# Mutating a minibinder against the glycine cleavage system H protein

An exposed lysine, the residue that carries the lipoyl cofactor, marks the binding site on this target, the bacterial glycine cleavage system H protein. Around it, strands, loops and short helices present valines, a tyrosine and several acidic side chains. The binder was a helical miniprotein of 67 residues. All structures and binding changes described here are a computer model's predictions, not laboratory observations.

Target sequence: MNFPENLRYTKDHEWIRVEGDVAIIGITDFAQHELGDIVYVEVETIGQSLEAGSVFGTVEAVKTVSDLYLPLAGTITELNPNLNNNPELVNSDPYGEGWMVKMKLNNVADVDTLMDAAAYQSLVS

Starting binder: RFFFSSEYFSKEEVLSFFRYFMRQIPSKEDREEFREFYLERQDRASNKEVARDLEAFFEEIMERLKQ

Here is the predicted structure of the unmutated complex.
């Protein structure tokens, strides 16, 4: 299982990559493995400002549907346009081309409250 | 356009077919119904039969949306 050290993680198996006050969010390699084949990603919250822990979308797999939880407070600005036609990117490249949303963070310092790779690895191992 | 002419039909081809239909169904409730159909059918029929059944059910869903 892959745990990139440049990311922060949540107990709900999302990852976040912070670039200034902008962040990119997806689900972890562990999560996509547990869900199986992803067939649809639905995000209807583009343009909305949400609190940390809010549901911002859903990921639909063959076997189940799971909510997506926002790691940090902010405004969702973009859904990955490639997921409309190629939701399997979430399975094949969860930390790269399988990213789900971009957002503007309300408070970048809040990233320090999230798990690093070692803490997350301990959680799912 | 929705059918394959191959006599052999792989599981990966059925999944791609399923994804193709899923992205065209606008309602979450209808997508859940379609997914449950696929999940129940995939172990009870050949891959070729599943693909035909998926196409038929997709057409039924889309016809309902016209009404």
């Amino acid at each position: 299982m892959n745990f990139p050290e440049n990311l922060r993680y949540t107990k709900d198996h999302e990852w976040i990559r912070v670039e200034g006050d902008v962040a990119i969010i997806g689900i972890t390699d562990f999560a996509q493995h547990e869900l199986g084949d992803i067939v649809y990603v639905e995000v209807e919250t583009i343009g909305q400002s949400l609190e940390a822990g809010s549901v911002f979308g859903t990921v639909e797999a063959v076997k189940t549907v799971s909510d997506l939880y926002l790691p940090l407070a902010g405004t969702i600005t973009e859904l990955n346009p490639n997921l409309n036609n190629n939701p399997e990117l979430v399975n094949s490249d969860p930390y790269g081309e399988g990213w789900m949303v971009k957002m503007k963070l309300n408070n970048v310092a809040d990233v320090d409250t999230l798990m690093d790779a070692a803490a997350y690895q301990s959680l799912v191992s | 356009r929705f059918f394959f002419s191959s006599e052999y039909f792989s599981k990966e081809e059925v999944l791609s077919f399923f994804r193709y239909f899923m992205r065209q169904i606008p309602s979450k409730e209808d997508r859940e119904e379609f997914r449950e159909f696929y999940l129940e059918r995939q172990d009870r029929a050949s891959n070729k039969e599943v693909a035909r059944d998926l196409e038929a059910f997709f057409e039924e869903i889309m016809e309902r949306l016209k009404q």

The binder faced the target with its first two helices. Each candidate carried mutations in the binder and was compared with the parent sequence, the best design up to that point.

## Arg23Gln + Arg31Leu

Arg23, in helix 1, lay against target Asn85 and hydrogen-bonded to its backbone. Arg31, in helix 2, packed on target Tyr40 and formed salt bridges with target Glu42 and Glu60. Replacing them with glutamine and leucine was predicted to impair binding severely, and no reliable pose emerged. Losing a positive charge beside the glutamates is a plausible cause, although the paired mutations could not be judged separately.

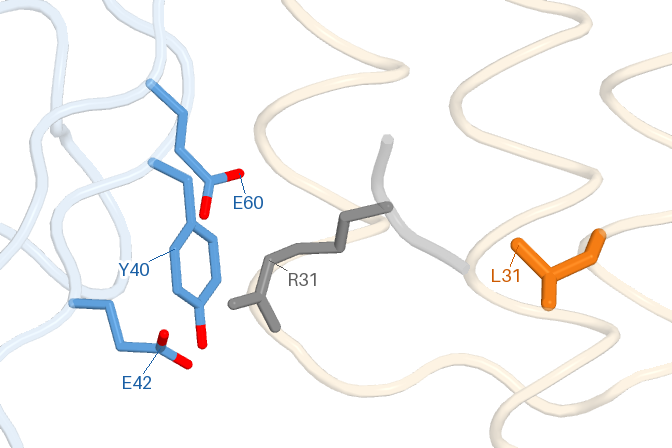
Arg31Leu, with the candidate laid onto the parent's pose, showing the old side chain in gray, the new one in orange and target Tyr40, Glu42 and Glu60 in blue. Each close-up shows one of several predicted models, with close polar atoms joined by dashes; only those that persist from model to model count as bonds in the text.

## Leu15Gln

Leu15, in helix 1, rested against target Asp37. With glutamine there, computed binding went down sharply, and the binder could not be placed with confidence. Although Asp37 is charged, target Val39 and Val62 lie nearby, so a polar amide may have been a poor match for this partly greasy spot.

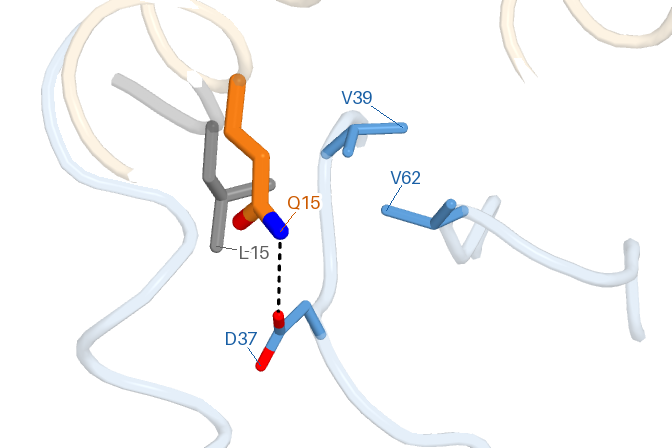
Leu15Gln beside target Asp37, Val39 and Val62.

## Leu15Met

The same leucine, packed on target Asp37, next became methionine. Predicted binding was essentially unchanged, and the parent kept its leucine. Met15 retained the contact and also reached target Val62. Methionine and glutamine are similar in length, so their different outcomes suggest that nonpolar character mattered more here than exact shape.

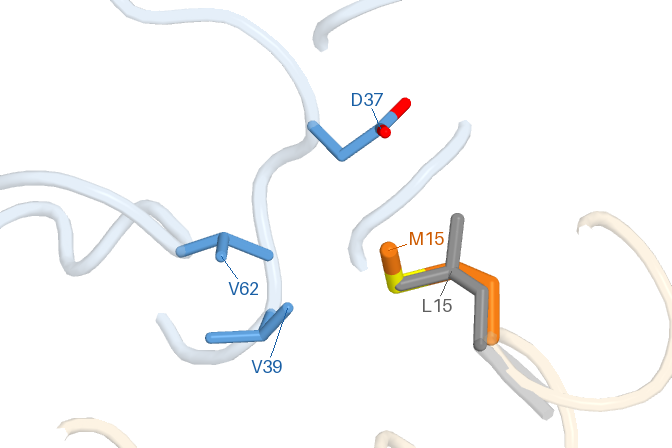
Leu15Met with target Asp37, Val39 and Val62.

## Arg31Gln

This candidate changed only Arg31, the partner of target Tyr40, Glu42 and Glu60. The result was a large predicted loss, with no dependable pose. Glutamine can donate hydrogen bonds, but it is shorter and uncharged and cannot form salt bridges. Losing Arg31 could therefore have been enough to explain the first candidate too.

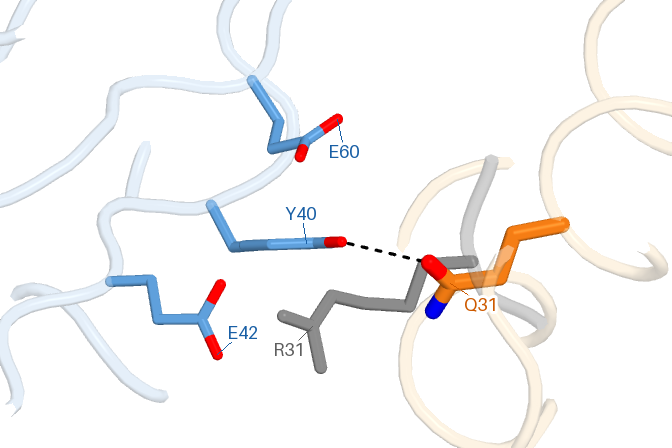
Arg31Gln next to target Tyr40, Glu42 and Glu60.

## Met22Trp

Met22, in helix 1, only grazed target Val39, Tyr40 and Glu60. The tryptophan candidate scored below the parent in predicted binding, and its placement was uncertain. Light contact does not always mean spare room, and the rigid indole ring may have been too bulky for a space that suited flexible methionine.

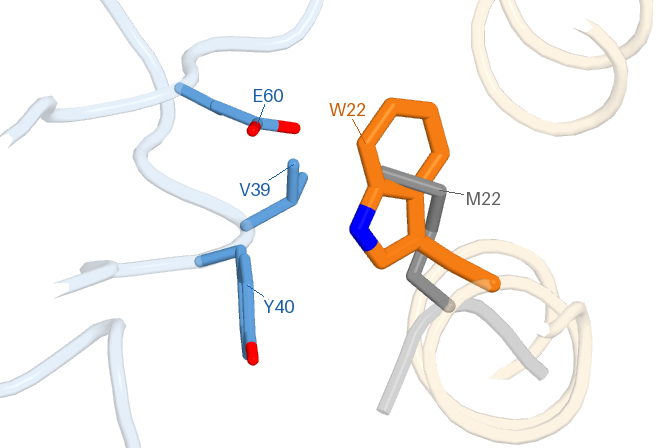
Met22Trp near target Val39, Tyr40 and Glu60.

## Arg19Met + Arg35Lys

Arg19, in helix 1, hydrogen-bonded to the backbone of target Ile38 and packed on target Val39 and Glu88. Arg35, in helix 2, lay on target Val62 and hydrogen-bonded to its backbone. With methionine and lysine in their places, the modelled interface deteriorated badly, leaving no credible pose. Methionine's side chain cannot donate a hydrogen bond, and lysine has less reach than arginine, so either mutation could have contributed.

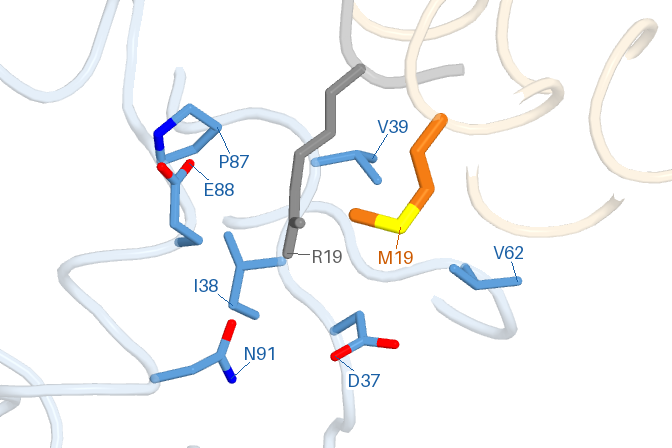
Arg19Met among target Asp37, Ile38, Val39, Val62, Pro87, Glu88 and Asn91.

## Arg23Pro

Proline replaced Arg23 and its hydrogen bond to the backbone of target Asn85. Computed binding held about level, and the parent was retained. Pro23 packed on target Tyr40, as did the binder's Met22, while binder Lys28 and Arg35 gained salt bridges to target Asp67 and Glu60, respectively. The Asn85 bond thus appeared dispensable, perhaps because the new contacts compensated for it.

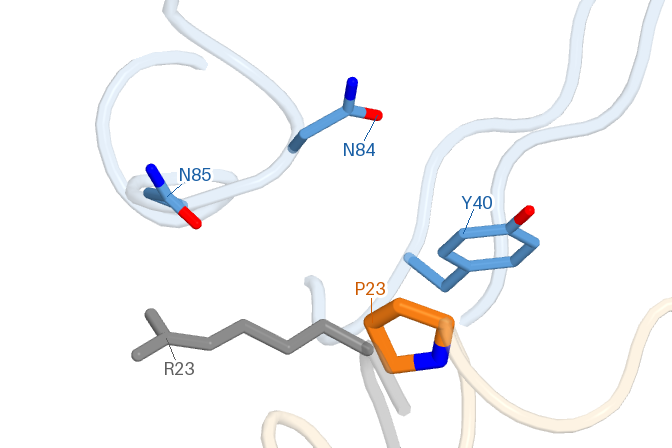
Arg23Pro with target Tyr40, Asn84 and Asn85.

## Arg19Tyr

Tyrosine was put in place of Arg19, which bonded to the target's Ile38 backbone and lay along its Val39 and Glu88. Predicted binding fell steeply, and the model settled on no clear pose. This single mutation showed that position 19 was sensitive in its own right. A stiff, neutral ring probably could not follow arginine's path to the backbone or complement the acidic surroundings.

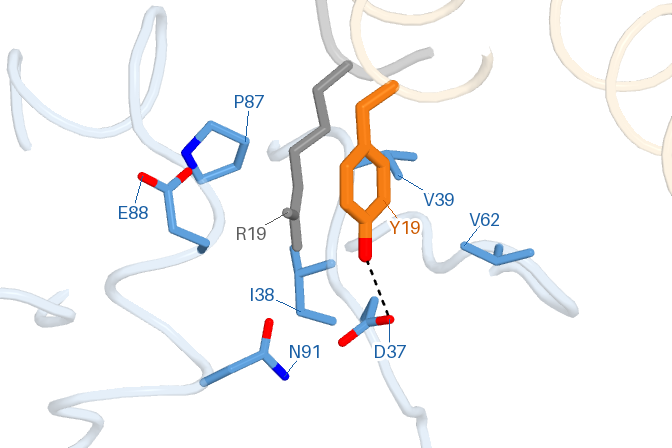
Arg19Tyr amid target Asp37, Ile38, Val39, Val62, Pro87, Glu88 and Asn91.

## Arg19Gln + Met22Gln

Glutamines replaced both Arg19, with its bond to target Ile38, and Met22, which brushed target Val39, Tyr40 and Glu60. This candidate scored far below the parent in computed binding and lacked a trustworthy pose. Glutamine may have been too short at position 19, though added polarity at position 22 could also have hurt.

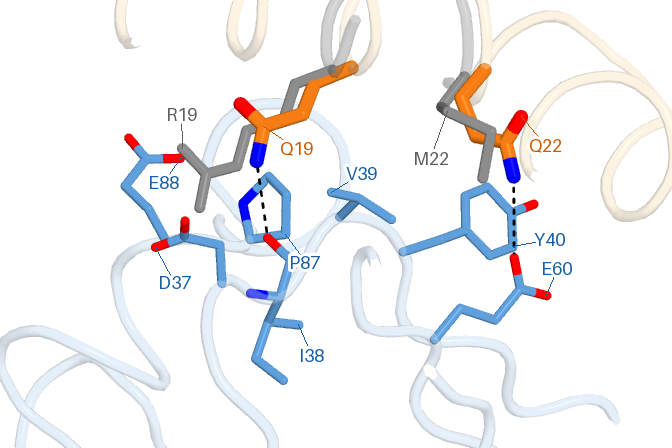
Arg19Gln + Met22Gln facing target Asp37, Ile38, Val39, Tyr40, Glu60, Pro87 and Glu88.

## Tyr38Asp

The binder's Tyr38, in helix 2, packed on target Val62. Aspartate was predicted to impair binding greatly, and no convincing complex formed in the model. The mutation likely removed a broad cover from the valine while bringing negative charge toward an already acidic surface.

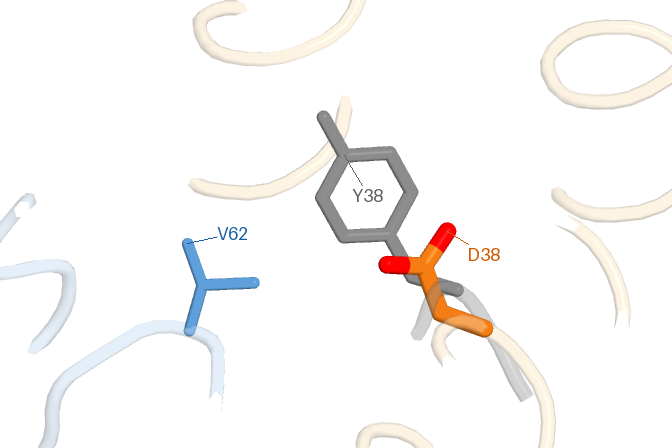
Tyr38Asp beside target Val62.

## Asn47Ser

Asn47, in helix 3, had no lasting contact with the target. Changing it to serine gave a predicted gain, and this candidate became the parent sequence. Ser47 made no lasting contact either, so the contacts do not explain the result. An effect on the binder's own fold is one possibility.

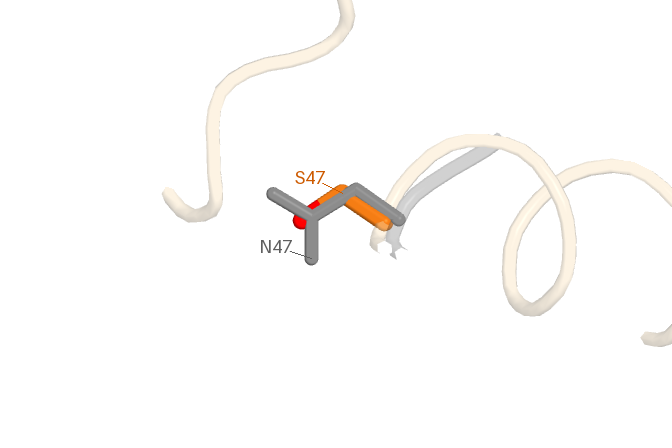
Asn47Ser, with no target residue close enough to be drawn.

## Lys28Phe + Arg31Lys

Lys28, in helix 2, only skimmed target Glu42, Thr58, Glu60 and Val65, while Arg31 held target Tyr40 and the same glutamates. Phenylalanine and lysine at these positions brought a heavy predicted loss and no reliable pose. Lysine keeps the charge at position 31 but lacks the flat, branched guanidinium group that can span neighboring carboxylates. That may have mattered, as may the exchange of a charge for a ring at position 28.

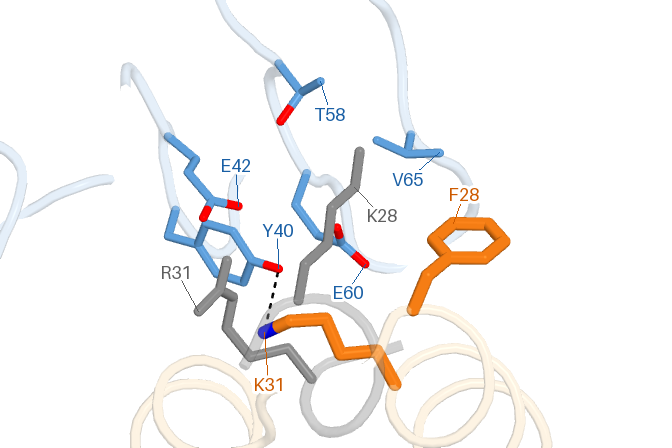
Lys28Phe + Arg31Lys opposite target Tyr40, Glu42, Thr58, Glu60 and Val65.

## Arg23Ala

Arg23, still bonded to the backbone of target Asn85, was shortened to alanine. Computed binding went up, and the mutation joined Asn47Ser in the parent. Ala23 packed on target Asn84. A small, helix-favoring residue may have let this end of helix 1 settle against the target. Proline, also compact but less suited to helices, had merely matched arginine.

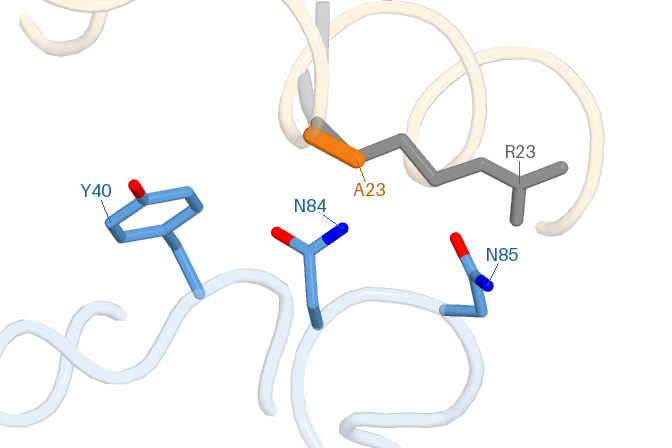
Arg23Ala near target Tyr40, Asn84 and Asn85.

## Lys28Arg + Asp53Gln

Lys28, in faint contact with target Glu42, Thr58, Glu60 and Val65, became arginine. Asp53, in helix 3 and without a steady target partner, became glutamine. The modelled interface was about as good as before, and neither mutation was kept. Arg28 formed a salt bridge with target Glu42, while Gln53 found no partner. An exposed salt bridge may gain little once the cost of displacing water is paid.

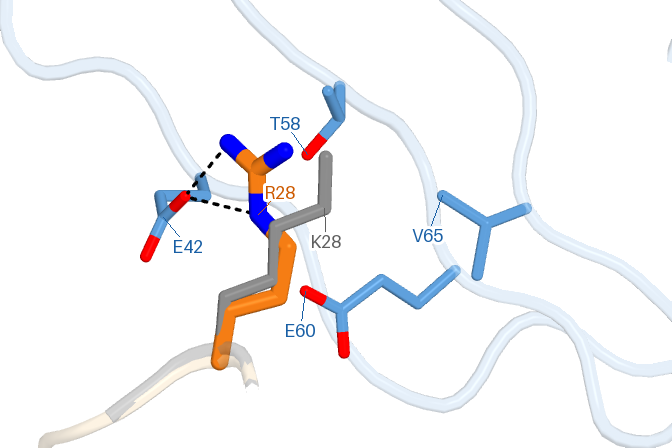
Lys28Arg with target Glu42, Thr58, Glu60 and Val65.

## Phe9Pro + Leu39Ala

Phe9 sat in a loop without regular target contact, and Leu39, in helix 2, packed on target Lys63, the lysine that marks the site. Proline and alanine together were predicted to improve binding, and both entered the parent.

Ala39 still touched target Lys63, and Pro9 remained out of steady contact. Binder Arg19 gained a hydrogen bond to target Asn91, and binder Lys28 gained a salt bridge to target Glu42. Binder Arg35 gave up its packing and backbone bond at target Val62 and packed on target Val39 instead. A smaller side chain or a stiffer loop could have allowed this adjustment, but neither mutation was tested alone.

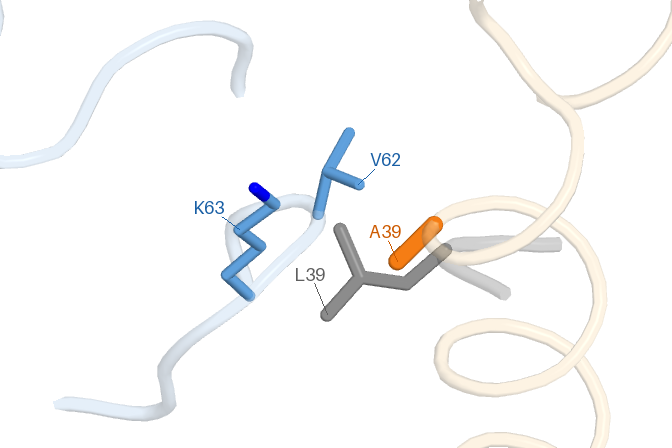
Leu39Ala beside target Val62 and Lys63.

## Phe17Leu

Phe17, in helix 1, made no persistent contact with the target. Leucine left predicted binding much the same and was not carried forward. Leu17 also stayed clear of the target, and one hydrophobic residue presumably served the fold about as well as the other.

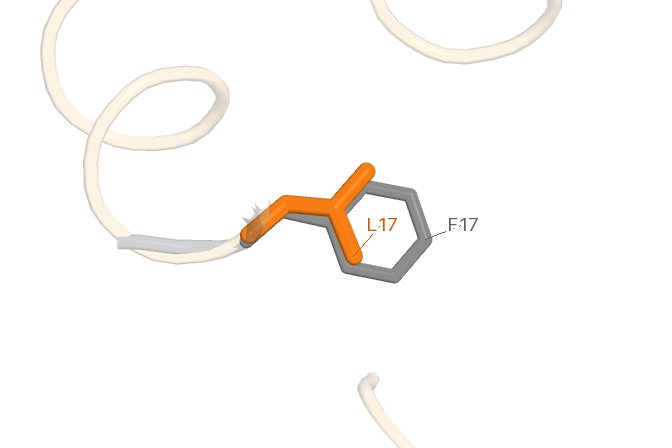
Phe17Leu, with no target residue near enough to show.

## Arg19Met + Ile25Lys

By now Arg19 hydrogen-bonded to target Asn91 and the Ile38 backbone, and packed on target Val39, Pro87 and Glu88. Ile25, in a binder loop, just brushed target Tyr40. With methionine and lysine substituted, computed binding dropped a long way and the pose became uncertain. Lys25 may have contributed, but the result agreed with every earlier candidate that lacked Arg19.

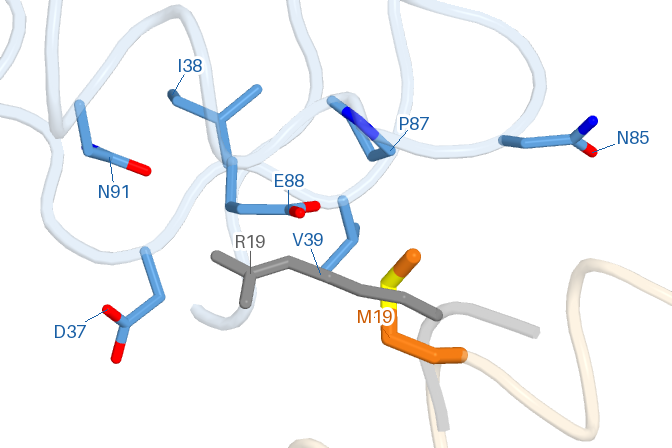
Arg19Met surrounded by target Asp37, Ile38, Val39, Asn85, Pro87, Glu88 and Asn91.

## Ser27Arg

Ser27, in the loop before helix 2, had no stable target contact. Arginine made no appreciable difference to predicted binding, so the parent stood. Arg27 found no partner either, suggesting that positive charge is of little use without a nearby group to receive it.

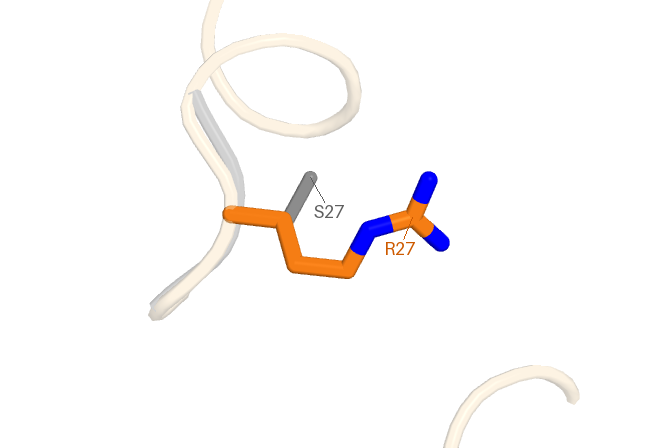
Ser27Arg, with no target residue within drawing range.

## The resulting design

The best design carried Phe9Pro + Arg23Ala + Leu39Ala + Asn47Ser. It scored far above the starting binder in predicted binding, and its interface was modelled with confidence.

Final binder: RFFFSSEYPSKEEVLSFFRYFMAQIPSKEDREEFREFYAERQDRASSKEVARDLEAFFEEIMERLKQ

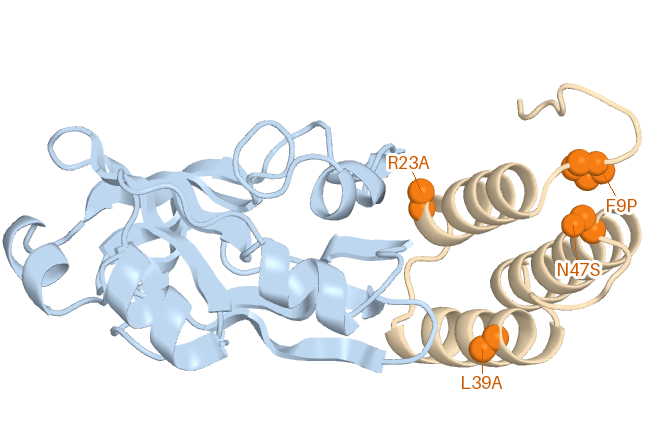
The whole final complex, with the target in pale blue, the binder in pale orange and the side chains that differ from the start as orange spheres.

## What this target wants from a binder

The predictions favored arginine at binder positions 19 and 31. Arg19 reached the target's Ile38 backbone and Asn91, while Arg31 lay on the target's Tyr40 and paired with its Glu42 and Glu60. Every candidate lacking either arginine showed a large predicted loss. Binder Lys28 and Arg35 added salt bridges to the same glutamates in the final model, though neither was mutated alone.

Around these charges, the model preferred nonpolar packing: leucine or methionine at position 15 against target Asp37, and tyrosine at position 38 over target Val62. Binder Phe18, never varied, and Met22 covered target Val39. Alanine was favored at position 23, and also at position 39 when accompanied by Pro9. Ser47 helped for reasons the contacts did not reveal.

The predictions argued against glutamine at position 15, tryptophan at position 22 and aspartate at position 38. Above all, they favored leaving Arg19 and Arg31 in place, whereas an extra arginine out of the target's reach earned nothing.